The starting design was a 73-residue minibinder that laid two helices against uridine kinase from Bacillales. All structures here were computed, and every statement about binding traces back to a prediction rather than a measurement.

Target sequence: MIIGIDGLGGSGKTIYARELQQQIGGSMLFHLDDFIHTKKIRYNDEFEEWYGYYHLQWRYDYLIETLLRPMKSGLCVNQTVEFYDKENDCHLRRCIEIPIGTTVIIEGVFLQRSELRQYFDFVIYLDVDKETRLKRVVERDLYIGSEEEITHKYENRYFPAEETYSEKCNPLALADFIQK

Starting design: DDEDNPSIVMFIIILWAEMDREVRELERILKKVIPDDDPDEETIEKLEENIEYMEEAKEFLRELLRQINRQQQ

Predicted complex (target, then binder):
């Protein structure tokens, strides 16, 4: 079974997913942000910032071929999987084993996109307002950059992509459960 | 309250996950039994009935979660 924890940036997906995993014995948790392209690919000057986030950010085909399709087909996963390394902007390889019948939890943004939705047996959407989400991410990232730099990035990259997601996919209507 | 114990929602999800694991195990056993040289048809029928019953129970739990979701909207 594949459970998706969907929500926009700053909605608390990681904490929620970790709590759920602790309650489901033998379950495994994957983070969508471990399956992103390198900066050269996701920050492409030929496109607007939001386009880079919405269209160039995640290795969807890799995630589908390596994890989602095998599990949906009732197969075990026993192979080396690439994970994104933030420190060096590269991919590191890890051996991953997922026995048949394992409950897998995936948390990330945009999980209900047409490329991915079919692979989730159940999706929980964390519905947190934009103002609350922005406060959380600014406070979290303040020691890395100025509040103005962080806010600018959210206004030009993350928020327009998130609005595109809401308009194209209507995730509130598709989710099996909405956590407020 | 809502955060102190596994909420009713979390409990339903956990139960659903457990039932799904059991169904997958039964399906694996059934696939192993069917191509046997001399399959026990009564055993195959019982496995298929149990799988069907548990799939119906899983759908009931899924619908219960959707009803809870609608009530809080």
């Amino acid at each position: 079974m594949i459970i998706g924890i969907d929500g926009l940036g700053g909605s608390g997906k990681t904490i929620y997913a970790r709590e759920l995993q602790q309650q489901i014995g033998g379950s495994m948790l994957f983070h969508l942000d471990d399956f992103i392209h390198t900066k050269k690919i996701r920050y492409n000057d030929e496109f607007e910032e939001w386009y880079g986030y919405y269209h160039l950010q995640w290795r969807y085909d890799y995630l589908i071929e390596t994890l989602l399709r095998p599990m949906k087909s009732g197969l075990c996963v026993n192979q080396t999987v690439e994970f994104y390394d933030k420190e060096n902007d590269c991919h590191l390889r890890r051996c991953i084993e997922i026995p048949i019948g394992t409950t897998v939890i995936i948390e990330g943004v945009f999980l209900q996109r047409s490329e991915l939705r079919q692979y989730f047996d159940f999706v929980i959407y964390l519905d947190v307002d934009k103002e609350t989400r922005l406060k959380r991410v600014v406070e979290r990232d303040l020691y890395i950059g100025s509040e103005e730099e962080i806010t600018h990035k959210y206004e030009n990259r993350y928020f327009p992509a998130e609005e595109t997601y809401s308009e194209k996919c209507n995730p509130l209507a598709l989710a099996d459960f909405i956590q407020k | 309250d809502d955060e102190d114990n596994p909420s009713i929602v979390m409990f339903i999800i956990i139960l659903w996950a457990e039932m799904d694991r059991e169904v997958r195990e039964l399906e694996r056993i059934l696939k192993k039994v069917i191509p046997d040289d001399d399959p026990d048809e009564e055993t195959i029928e019982k496995l298929e009935e149990n799988i069907e019953y548990m799939e119906e129970a899983k759908e009931f739990l899924r619908e219960l979660l959707r009803q809870i979701n609608r009530q809080q909207q």

The binder's first helix covered a largely hydrophobic surface. Its V9 rested on target F177, M10 on target Y16 and L20, I13 on target L20, and W16 on target M1 and F122. From the second helix, L65 and I68 met target F122 and F177, respectively. Polar contacts lined the edge: binder R62 and R66 formed salt bridges with target D176, while binder N69 and Q72 hydrogen-bonded to the backbone of target I178.

The first variant was P6K, and computed binding went up. The proline had only grazed target Q23, whereas the lysine lay against target Y16 and Q179 and formed a salt bridge with target E19. Lysine offers a hydrocarbon stem with a charged tip, which probably suited a spot where an aromatic ring neighboured an acid. This variant became the running best.

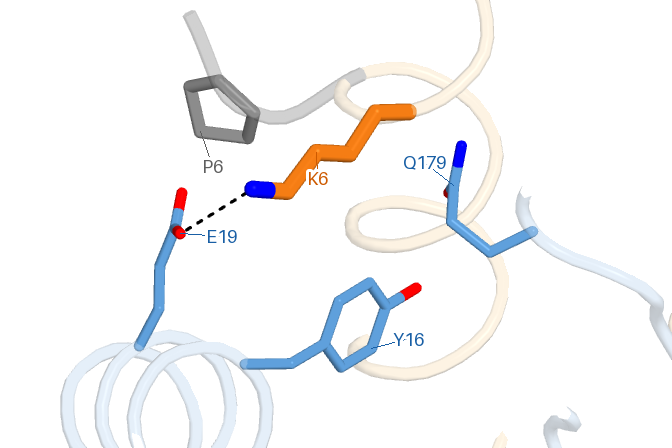
P6K is shown near target Y16, E19 and Q179, with the old binder laid onto the new pose, the old side chain in gray, the new one in orange and target residues in blue. These views use one predicted model apiece and draw its polar contacts as dashes; the description keeps to bonds found in a majority of the models.

With W16Y, computed binding went up again. The binder's tyrosine touched target M1 and F122 just as the tryptophan had, but elsewhere binder A17 reached target M1, R62 reached target F122 and L65 reached target F177. The smaller ring may have let both helices settle closer. The mutation was carried forward.

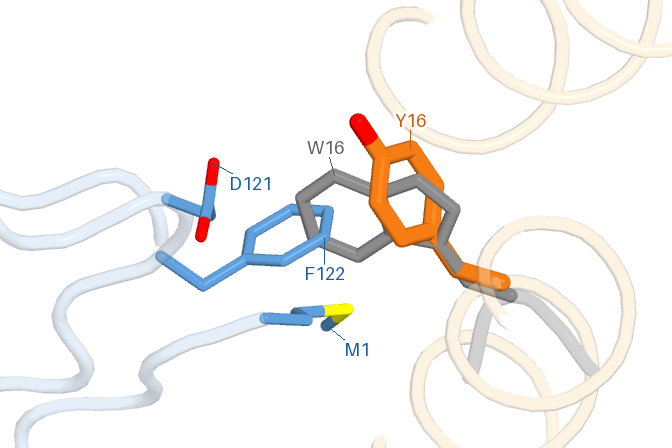
W16Y is shown with target M1, D121 and F122.

I13Y+I14Y+R62Y+N69I sent computed binding far down. The variant could not be placed reliably on the target, so only the old contacts offered clues. Binder I13 had sat against target L20 and I124, and I14 against target Q23 and I24, while R62 and N69 had hydrogen-bonded to the target backbone. Crowding by the tyrosines and loss of polar anchors were both plausible, but no single mutation could be blamed.

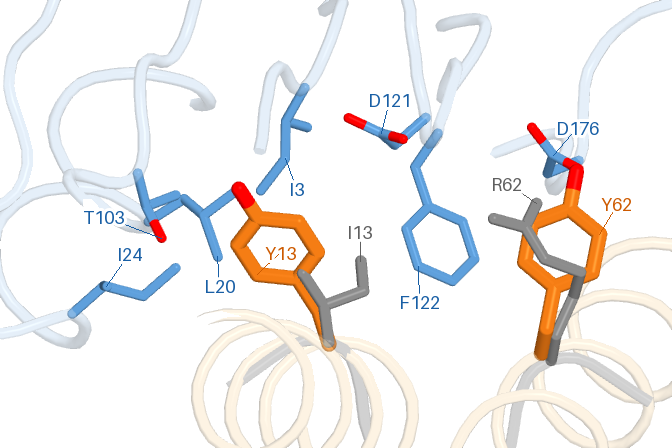
R62Y and I13Y are shown with the variant laid onto the earlier design's pose, near target L20, I24, D121, F122 and D176.

For V9L+M10F+I12T+I13L, computed binding went up. Where binder V9 had reached only target F177, L9 also met target F122 and I124. F10 kept the methionine's partners, target Y16, E19 and L20, and L13 held target L20 while exchanging I124 for F122. Binder position 12 made no lasting contact before or after. Binder R21 gained target G101, although some packing was lost, including that of binder Y16 on target F122. Better filling of the hydrophobic patch was a likely explanation, without any one mutation being isolated. All four joined P6K and W16Y in the running best.

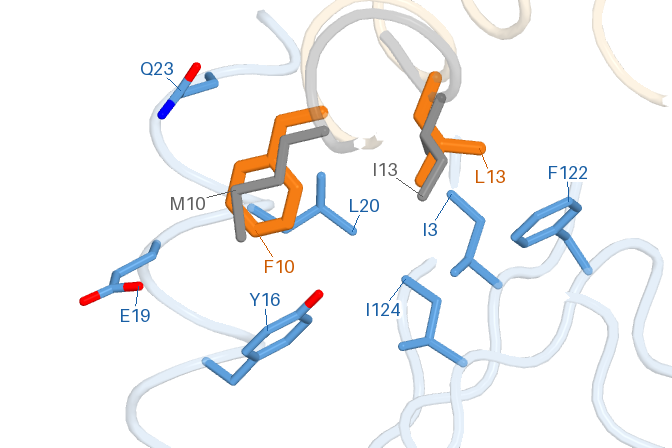
M10F and I13L are shown among target Y16, E19, L20, F122 and I124.

L13A+R28K+L65I+N69G brought computed binding down sharply. Binder A13 only brushed target L20 and F122, on which the leucine had rested, and G69 lost the asparagine's hydrogen bond to the backbone of target I178. Binder Q72 lost its bond to that backbone too, and R62 its salt bridge. I65 kept the same partners as before, and position 28 had hardly been involved. Shortening the side chains at 13 and 69 therefore seemed the likeliest cause.

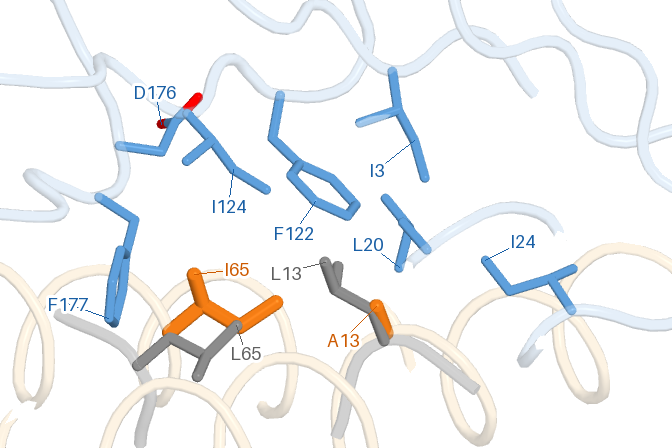
L13A and L65I are shown with target L20, I24, F122 and F177.

The single mutation L9W drove computed binding far down. The tryptophan still touched target I124 and F177 but no longer F122, and nearby binder K6 lost both its packing on target Y16 and its salt bridge to target E19. The large, rigid ring apparently did not fit where leucine had, disturbing this end of the helix. Hydrophobic character alone was not enough.

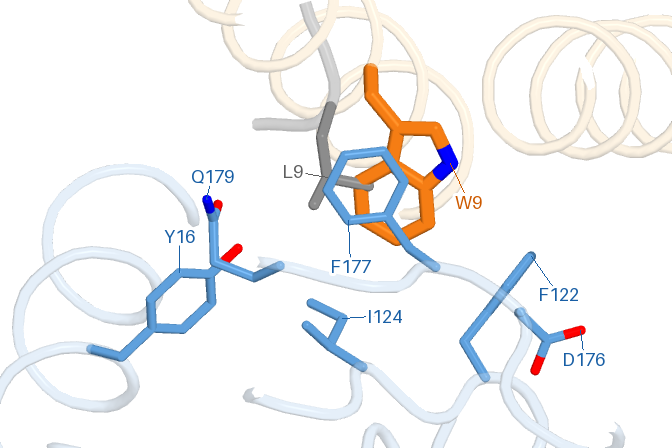
L9W is shown with target Y16, F122, I124 and F177.

After F10Y, computed binding went down. The tyrosine kept the phenylalanine's partners, reached target Q23 and added a hydrogen bond to target E19. However, binder D2, A17 and L65 lost their hold on target K180, I24 and F177, respectively. A hydroxyl must shed water and find room at an interface, and the new bond may not have repaid those costs.

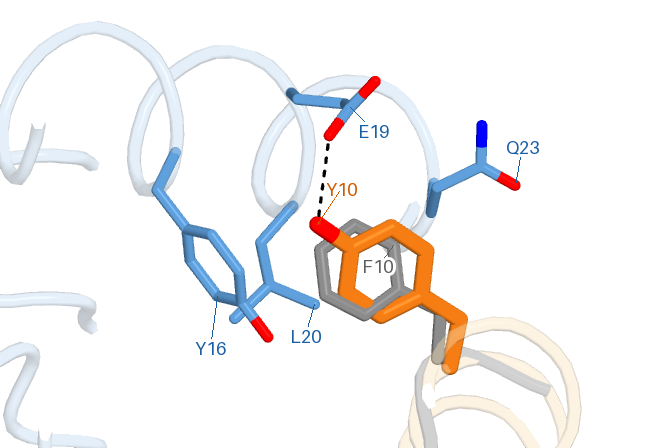
F10Y is shown beside target Y16, E19, L20 and Q23.

With D2N+L13Y+I14Y+R28I, computed binding went down by a wide margin. Locally much looked reasonable: binder Y13 hydrogen-bonded to target Y16, Y14 lay on target I24, and I28 met target I100. Yet N2 let go of target K180, and binder L9 came away from target F122 and I124, which Y13 now touched. The ring at 13 may have displaced its neighbour, though the combined mutations left this uncertain.

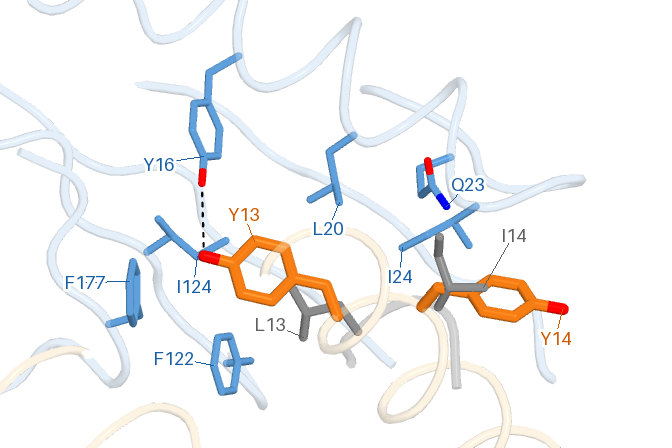
L13Y and I14Y are shown with target Y16, L20, Q23, I24, F122 and I124.

K31R left computed binding about level. The lysine had made no stable contact, while the arginine hydrogen-bonded to the backbone of target G74. Such a peripheral bond competes with water and probably added little. The mutation was not kept.

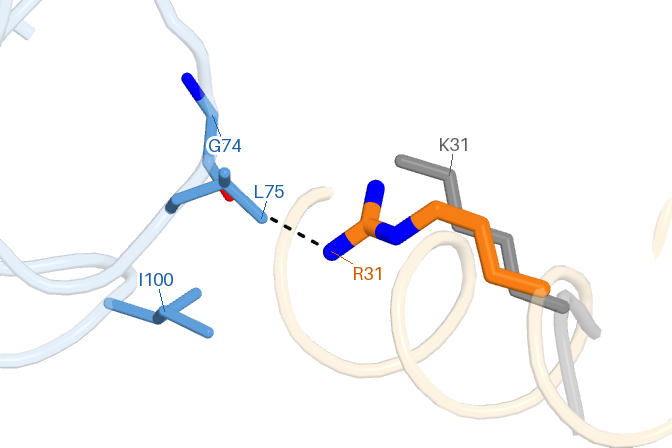
K31R is shown near target G74, L75 and I100.

E25Q made no real difference to computed binding. The glutamate had not engaged the target and the glutamine merely skimmed target I100, so removing the charge seemed to matter little here.

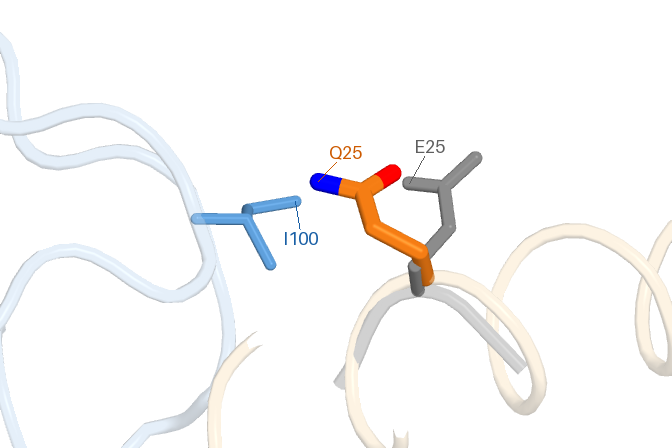
E25Q is shown next to target I100.

With E49V, computed binding held steady. Neither side chain at this position in the binder's second helix had a persistent partner on the target, consistent with a site outside the interface.

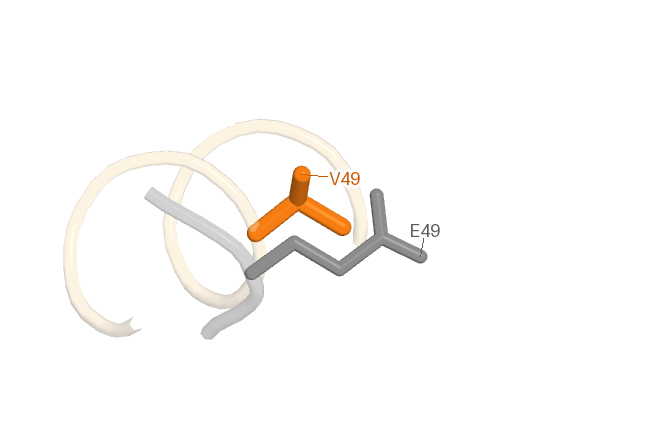
E49V is shown with no target residue close enough to be drawn.

I14V left computed binding essentially unchanged. The valine kept the isoleucine's contact with target Q23 and also touched target I24. Both are branched hydrophobic residues, and the smaller one evidently served about as well.

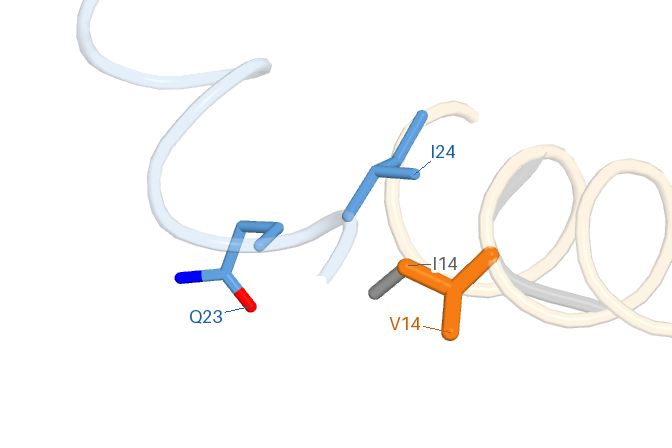
I14V is shown with target Q23 and I24.

For R21K, computed binding stayed about where it was. Lysine lay against target G101 as arginine had, suggesting that either long, positive side chain could supply this contact. The running best remained the same.

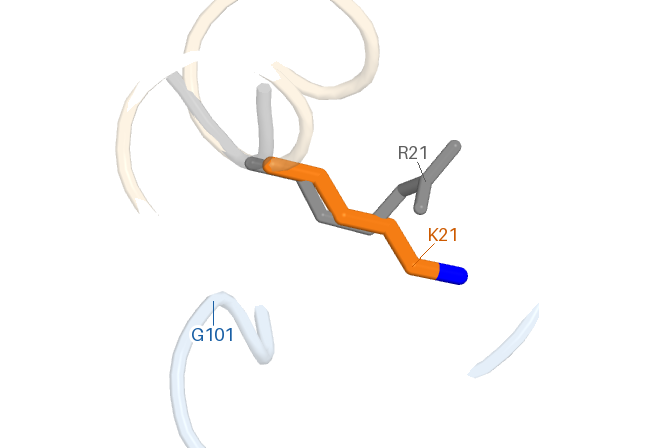
R21K is shown beside target G101.

L9D+R24G+R62K+L65F took computed binding steeply down, and no dependable bound arrangement emerged. Binder L9 and L65 had both covered target F122 and F177, R24 had rested on target G101, and R62 had held target D121 and D176. Burying an aspartate among hydrophobic residues is costly, making L9D a natural suspect. A helix-weakening glycine or the other substitutions could also have contributed.

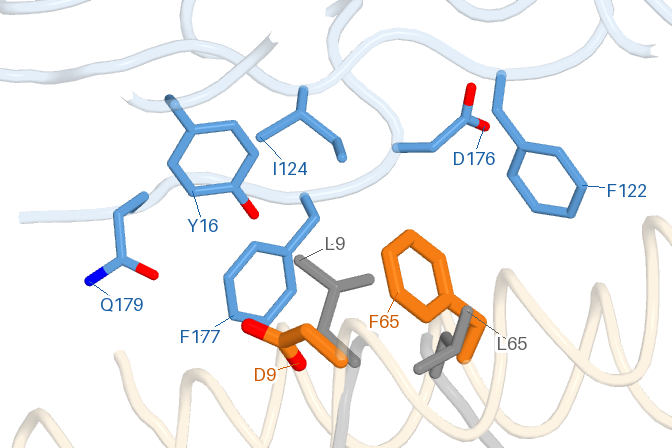
L9D and L65F are shown with target F122, I124, D176 and F177.

With D2E+N5P+F10L+Y16H, computed binding went a long way down. Binder L10 touched only target Q23, leaving the surface of target Y16, E19 and L20 that the phenylalanine had covered, and E2 lost target K180. Binder P5 did rest on target F177, and H16 on target M1 and F122, but L9 lost target F122. Removing the ring at position 10 was a plausible cause, although it was never tested alone.

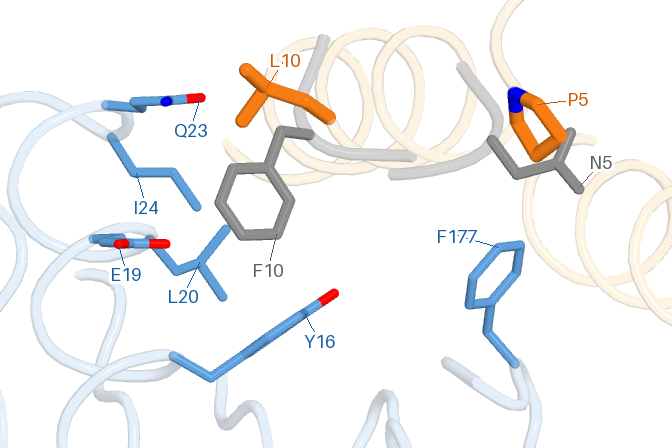
F10L and N5P are shown with target Y16, E19, L20, Q23 and F177.

R62E moved computed binding down. The arginine had donated a hydrogen bond to the backbone of target D121 and paired with target D176. The glutamate found no lasting partner, and binder L65 slipped off target F177. A negative side chain was probably repelled by this acidic edge.

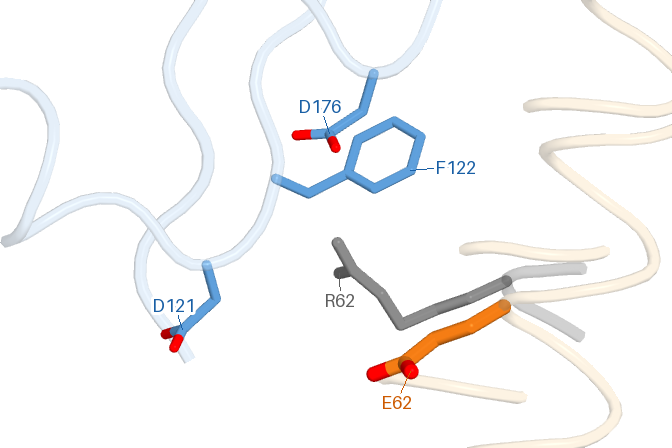
R62E is shown with target D121, F122 and D176.

R21F+R24K+R62F+Q73R left computed binding much the same. Binder F62 gave up the arginine's polar bonds but lay against target M1, D121 and F122, while binder R66 took over the salt bridge to target D176. F21 and K24 stayed on target G101, and R73 hydrogen-bonded to the backbone of target L172. Arginine at 62 thus appeared replaceable when other contacts made up for it. This variant was not carried forward.

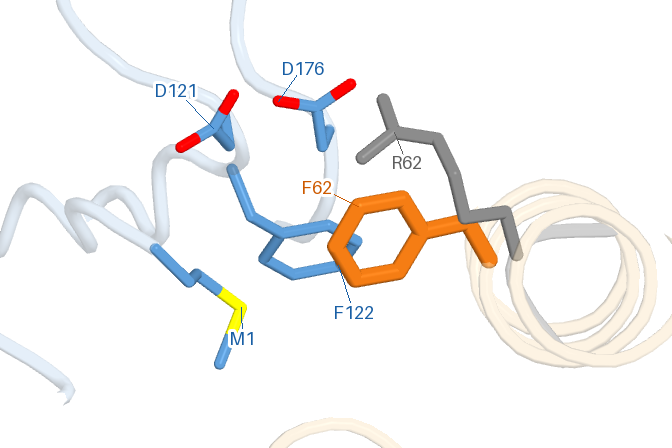
R62F is shown with target M1, D121, F122 and D176.

The overall best design was P6K+V9L+M10F+I12T+I13L+W16Y. Its computed binding was far above that of the starting design, and its interface was predicted with confidence.

Final design: DDEDNKSILFFTLILYAEMDREVRELERILKKVIPDDDPDEETIEKLEENIEYMEEAKEFLRELLRQINRQQQ

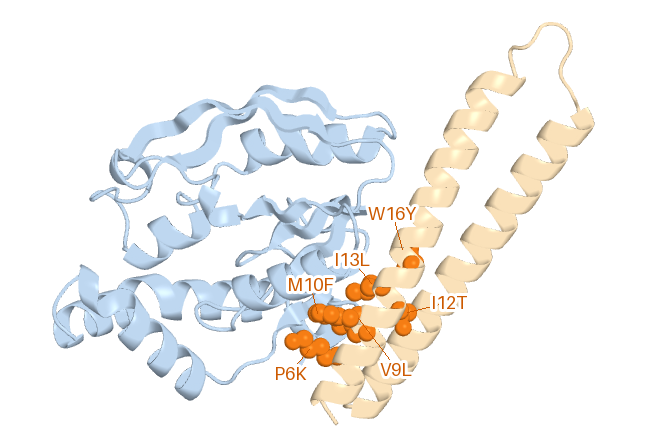
The whole final complex is shown with the target in pale blue, the binder in pale orange and the side chains that differ from the start as orange spheres.

Taken together, the predictions favored a binder that covered target L20, F122, I124 and F177 with hydrophobic side chains of matching size. This meant leucine at binder positions 9, 13 and 65, with phenylalanine at 10 lying across target Y16, E19 and L20, although much of that evidence came from combined mutations. Single mutations supported lysine at binder position 6, beside target E19, and tyrosine over tryptophan at binder position 16. At the edge, the favored design kept a positive residue near target D176 and the amides of binder N69 and Q72 on the backbone of target I178. Binder positions 14, 21, 25, 31 and 49 each tolerated a substitution without gain.

The predictions disfavored tryptophan at binder position 9, tyrosine at 10 and glutamate at 62. Less directly, they argued against a negative charge at 9, leucine at 10, alanine or tyrosine at 13, and giving up the hydrogen-bonding side chain at 69.